Side-chain swaps in a nanobody against an EthD domain-containing protein

The target is an EthD domain-containing protein from Sphingomonadales.

Target sequence: MQIKVIYCLTRKEGISRDSFQTYWRGRHAGLVKERAEAIGMVRYVQSHSYDTAMNGAMAAARGGLDGYDGVMEGWWDSEEQAMAALTSPEGQKAMADLLDDEGEFIDFARSPIFMTHEHVIC

Starting nanobody, numbered sequentially rather than by an antibody scheme: QVQLQESGGGLVQPGGSLRLSCAASGSDFEIYTMGWYRQAPGKQREQVATIYKSGRADYADSVKGRFTISRDNAKNTVYLQMNSLKPEDTAVYYCNAALAVPLDGGGNSWGQGTQVTVSS

All structures and binding outcomes here are computed predictions, not measurements.

The first step makes R56S and L99D in the starting binder, and predicted affinity falls sharply. R56, in CDR2, forms a salt bridge with target D100 and a hydrogen bond to the backbone of target G103, while the binder's L99, in CDR3, only grazes target Q92. The variant cannot be placed reliably. Losing arginine's charge and reach is a plausible cause, though the swaps are not separated. The starting design remains the incumbent.

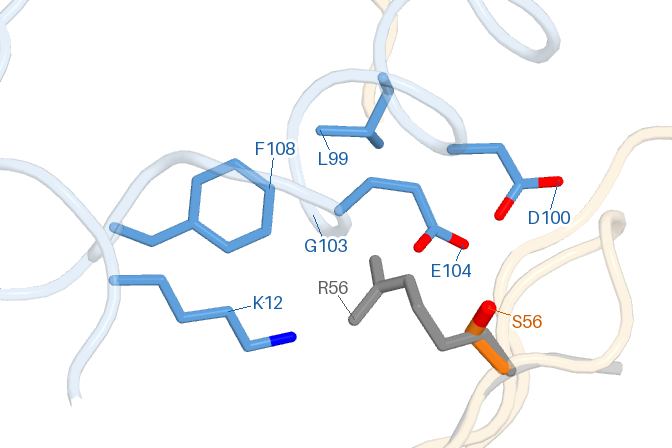
R56S laid onto the earlier pose near target K12, D100 and G103, with the old side chain gray, the new one orange and target residues blue. Throughout, dashed lines are the polar contacts of just the one model drawn; the discussion ignores those that don't recur across predictions.

Next come D28N, I31V and L103F, and the design ranks higher. In CDR3, L103 lies against target T87 and Q92, whereas F103 lies across target E79, A82, M83 and L86, a helical surface that may suit a broad ring. Binder P102 gains contact with target L86, though V101 loses its backbone hydrogen bond to target Q92. In CDR1, N28 brushes target Q92 and V31 keeps the contact with target K93. All three swaps carry forward and share the credit.

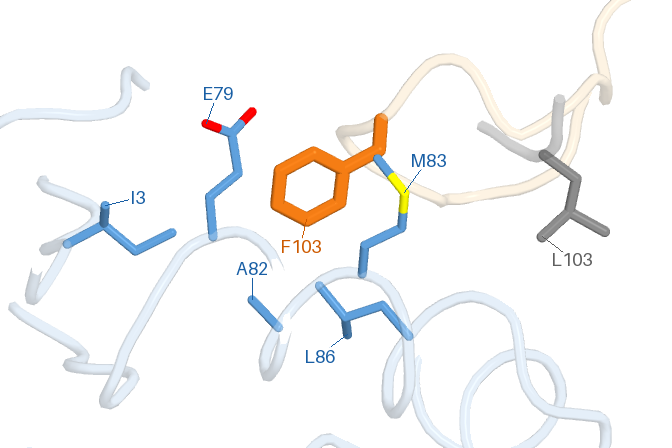
L103F beside target E79, A82, M83 and L86, with the old binder laid onto the new pose.

With K53D and D58E in CDR2, predicted affinity holds about level. Position 53 trades a salt bridge with target D97 for one with target K93, escaping a nearby positive charge only to meet the negative charges of target D97 and D100. The longer E58 reaches target K12 for a salt bridge. Gains and costs may cancel, and the incumbent stays.

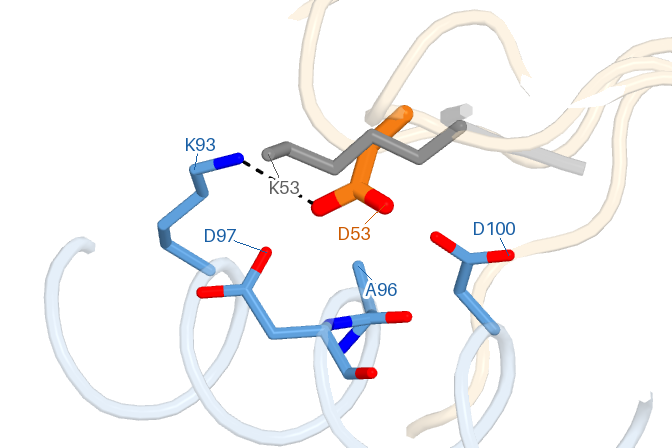
K53D among target K93, A96, D97 and D100.

Pairing Y52D with F103I ranks far lower. In the incumbent, Y52 of CDR2 rests on target L99 and F108, and F103 covers the target helix around M83. The variant has no dependable modelled position. Removing both rings and putting a charge beside hydrophobic residues probably costs too much packing, and neither swap is kept.

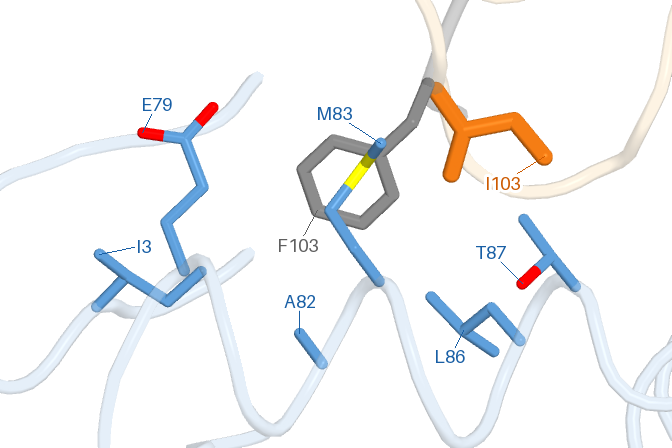
F103I near target E79, A82, M83 and L86.

The next step tries L99R and F103V in CDR3, and predicted affinity falls. R99 turns a glancing contact with target Q92 into a hydrogen bond. The small V103, however, meets target T87 in place of the surface the ring covers, and binder P102 loses target L86. The lost packing appears to outweigh the new bond, so the incumbent stands.

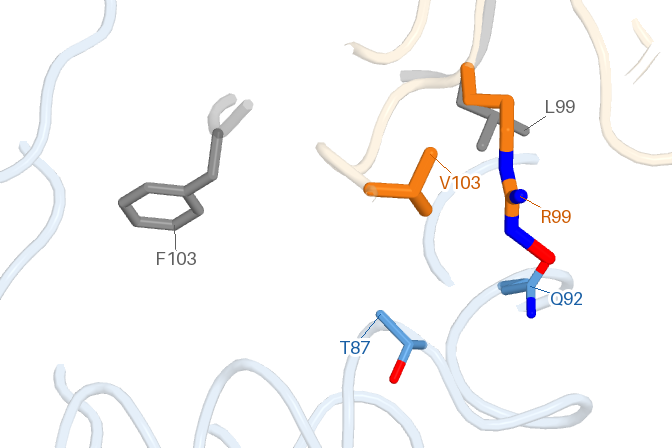
F103V and L99R near target T87 and Q92, with the old binder laid onto the new pose.

V31I with G105S leaves the ranking essentially unchanged. The larger I31 touches target Q92 as well as K93, while CDR3 position 105 makes no lasting contact as either glycine or serine. Both swaps seem tolerated, but neither is adopted.

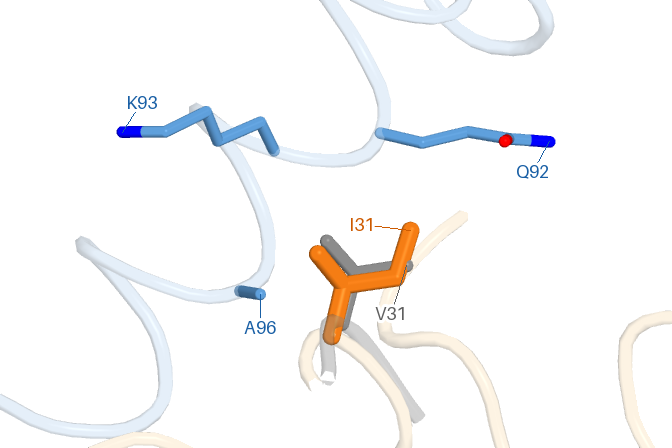
V31I beside target Q92, K93 and A96.

When S54R is combined with F103L, the design ranks lower. In CDR2, R54 replaces serine's hydrogen bonds to target D100 with a salt bridge, but binder R56 loses its own bridge to that residue. L103 retreats to target T87, and P102 again loses target L86. Either loop could account for the decline, and both swaps are dropped.

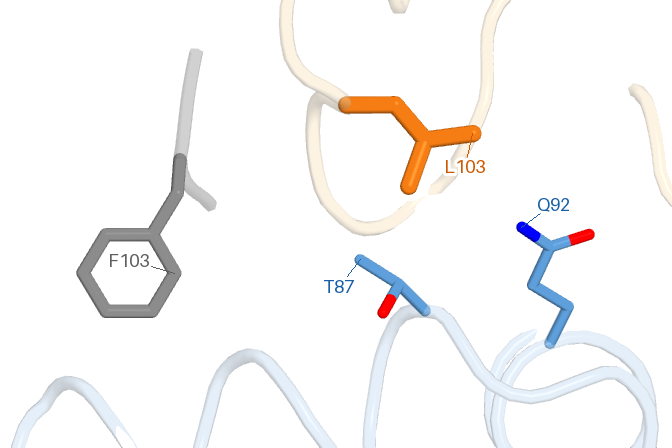
F103L near target T87 and Q92, with the old binder laid onto the new pose.

K53D and S54R are then made together, and predicted affinity rises sharply. D53 bridges to target K93 and hydrogen-bonds to the backbone of target D97. Where S54 bonds only to target D100, R54 forms salt bridges with target D100 and D101, despite lying near target R35. Binder N28 also gains a hydrogen bond to target Q92. Each swap has appeared with another partner without a gain, which suggests that they cooperate: the arginine may offset the acidic surroundings of D53. This design becomes the incumbent.

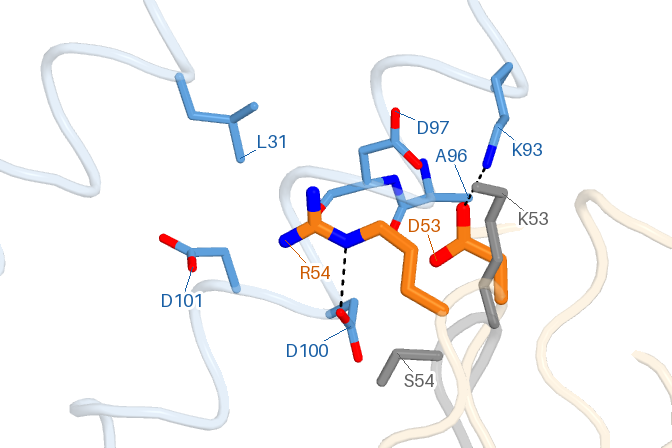
K53D and S54R facing target K93, D97, D100 and D101.

A step with D53K, R54S and V101I ranks lower. K53 regains its bridge to target D97 but again sits near the positive target K93, and S54 hydrogen-bonds to target D100 without engaging D101. In CDR3, I101 adds target T87 and Q92 to valine's contacts with L86 and M95. That extra packing apparently cannot replace the charged pair, which stays in the incumbent.

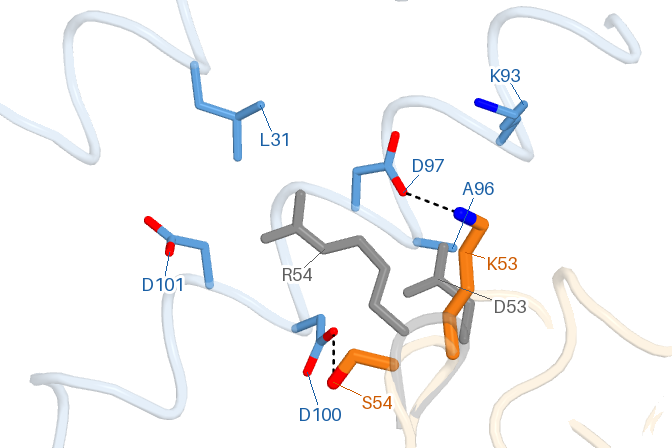
D53K and R54S facing target K93, D97, D100 and D101.

With D53R, R56P and F103N, predicted affinity falls steeply. These swaps remove the acid paired with target K93, an arginine holding target D100 and the ring on the target helix around M83. Proline may also distort CDR2. No trustworthy complex emerges, so the damage cannot be apportioned, and nothing carries forward.

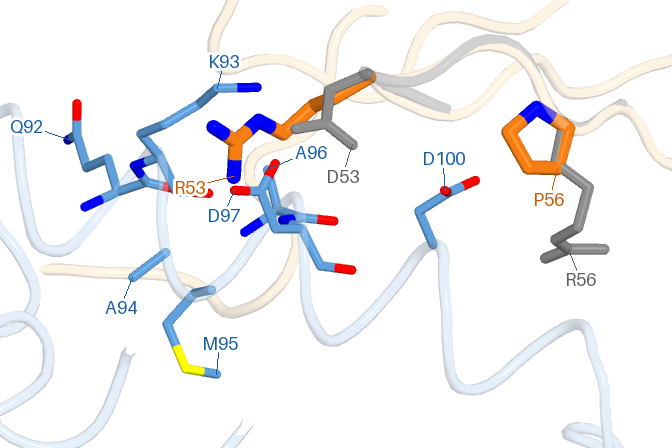
R56P and D53R laid onto the earlier pose, near target K93, A96, D97 and D100.

D53K returns alongside A100S, and the design ranks far lower. K53 bridges to target D97 instead of K93. In CDR3, A100 sits against target M95 and L99; serine keeps the latter contact and hydrogen-bonds to the backbone of target M95 and A96. Binder Y52 gains target F108, but N28 and R56 lose hydrogen bonds to target Q92 and D100 respectively. A hydroxyl may be costly in this nonpolar spot, though the charge reversal could also be responsible. Both swaps are discarded.

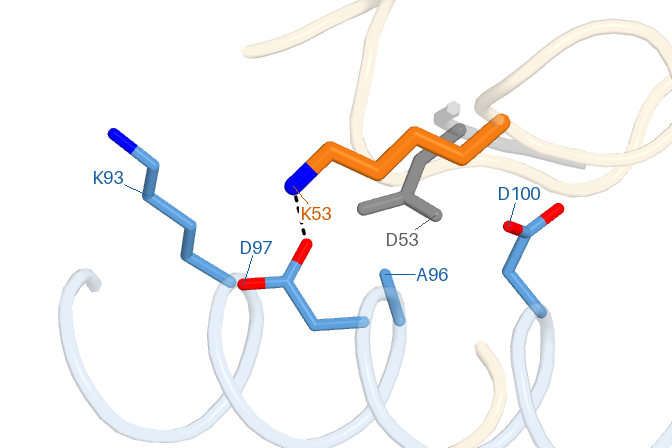
D53K among target K93, A96, D97 and D100.

After D53R and D104I, predicted affinity falls a long way. R53 bridges to target D97 but brings positive charge close to target K93. I104 gives CDR3 new packing against target T87 and Q92, where aspartate has no stable contact. Binder Y52 and R54 also gain contacts, while N28 loses its bond to target Q92. The added contacts do not rescue the variant, consistent with a preference for acid at 53 beside R54. The incumbent is unchanged.

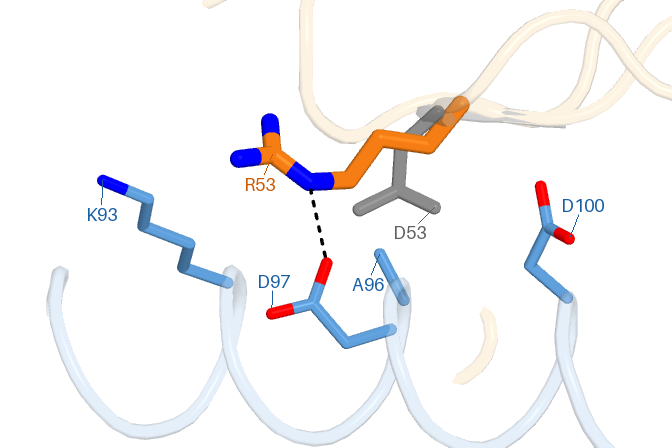
D53R among target K93, A96, D97 and D100.

The step combining V31D and V101Y ranks far lower. V31 rests against target Q92 and K93, whereas D31 only skims that region. Y101 keeps valine's contacts with target L86 and M95, and Y52 gains target F108. Looser CDR1 packing or a poorly accommodated tyrosine hydroxyl might contribute, but the contacts do not explain so large a loss. Neither swap is retained.

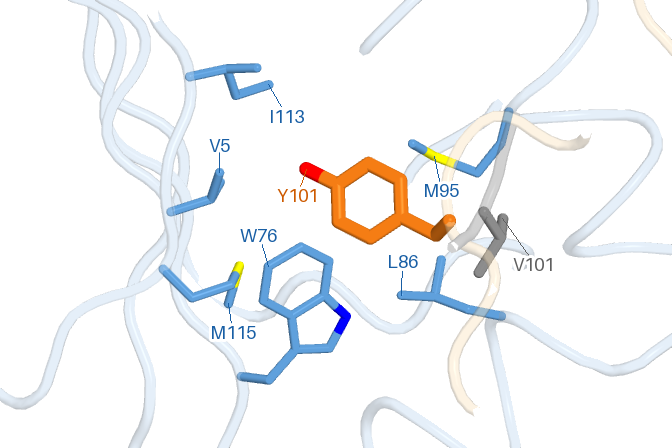
V101Y near target W76, L86, M95 and M115.

With D58E and V101F, predicted affinity rises. F101 keeps target L86 and M95 and extends to target M115, while E58 only brushes target K12, G103 and F108. Fuller hydrophobic packing is the likelier explanation, although it is not isolated. Since a ring fits at 101, bulk alone is unlikely to explain the previous result. Both swaps enter the incumbent.

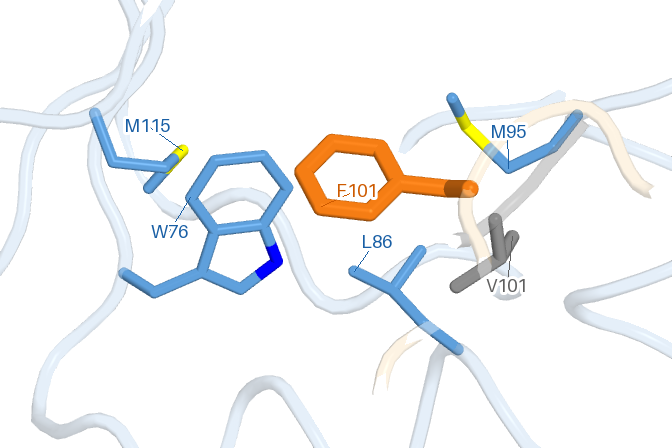
V101F near target W76, L86, M95 and M115.

Swapping in R56W, E58D and F101L ranks far lower. Tryptophan cannot reproduce the salt bridge from R56 to target D100, leucine offers less surface than the ring that reaches target M115, and D58 shortens a side chain with only light contacts. These remain inferences because the variant has no reliable placement. The incumbent holds.

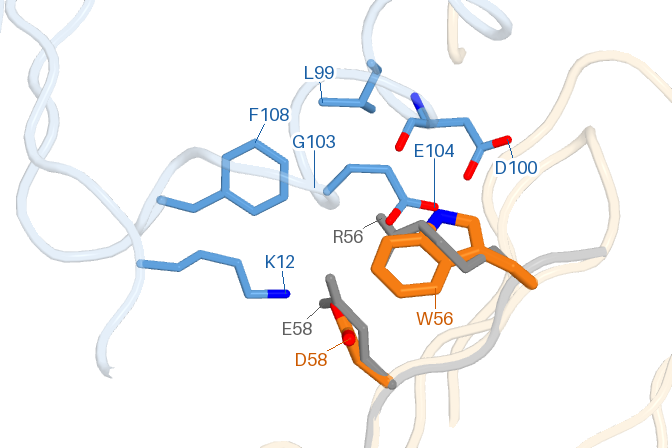
R56W and E58D laid onto the earlier pose, near target K12, D100, G103 and F108.

The best design overall carries D28N, I31V, K53D, S54R, D58E, V101F and L103F. It ranks far higher than the start, and its interface is predicted with confidence.

Final sequence: QVQLQESGGGLVQPGGSLRLSCAASGSNFEVYTMGWYRQAPGKQREQVATIYDRGRAEYADSVKGRFTISRDNAKNTVYLQMNSLKPEDTAVYYCNAALAFPFDGGGNSWGQGTQVTVSS

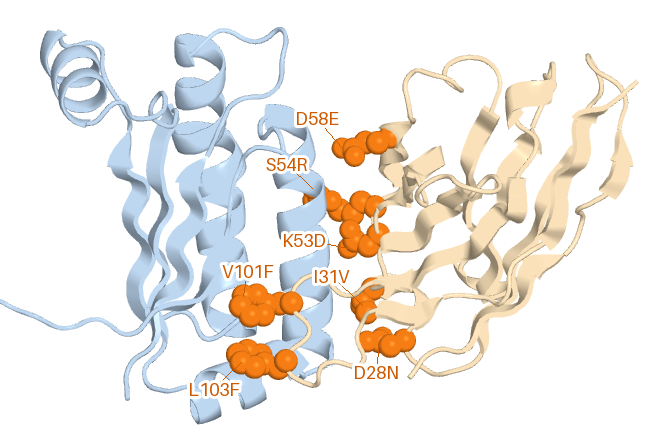
The whole final complex, with the target pale blue, the binder pale orange and the side chains that differ from the start as orange spheres.

The predictions favor a binder with matched charges in CDR2 and hydrophobic packing in CDR3. In CDR2, that means aspartate at 53 facing target K93, together with arginine at 54 for target D100 and D101. The best design also retains R56 on target D100 and the Y52 ring on target L99. In CDR3, the favored arrangement has phenylalanine at 101 against target L86, M95 and M115, another at 103 across target E79, A82, M83 and L86, and a small nonpolar alanine at 100. CDR1 adds N28, bonded to target Q92, and valine or isoleucine at 31 beside target K93.

The predictions argue against a positive residue at 53 once R54 is present, against replacing R56, and against giving up the ring at 103. Aspartate at 31, 52 or 99, serine at 100 and tyrosine at 101 appear only in designs that rank far lower, although each comes with another swap and none is individually proven harmful. Extra contacts with target T87 and Q92 do not make up for disturbing the charged pair or the aromatic packing in any modelled variant.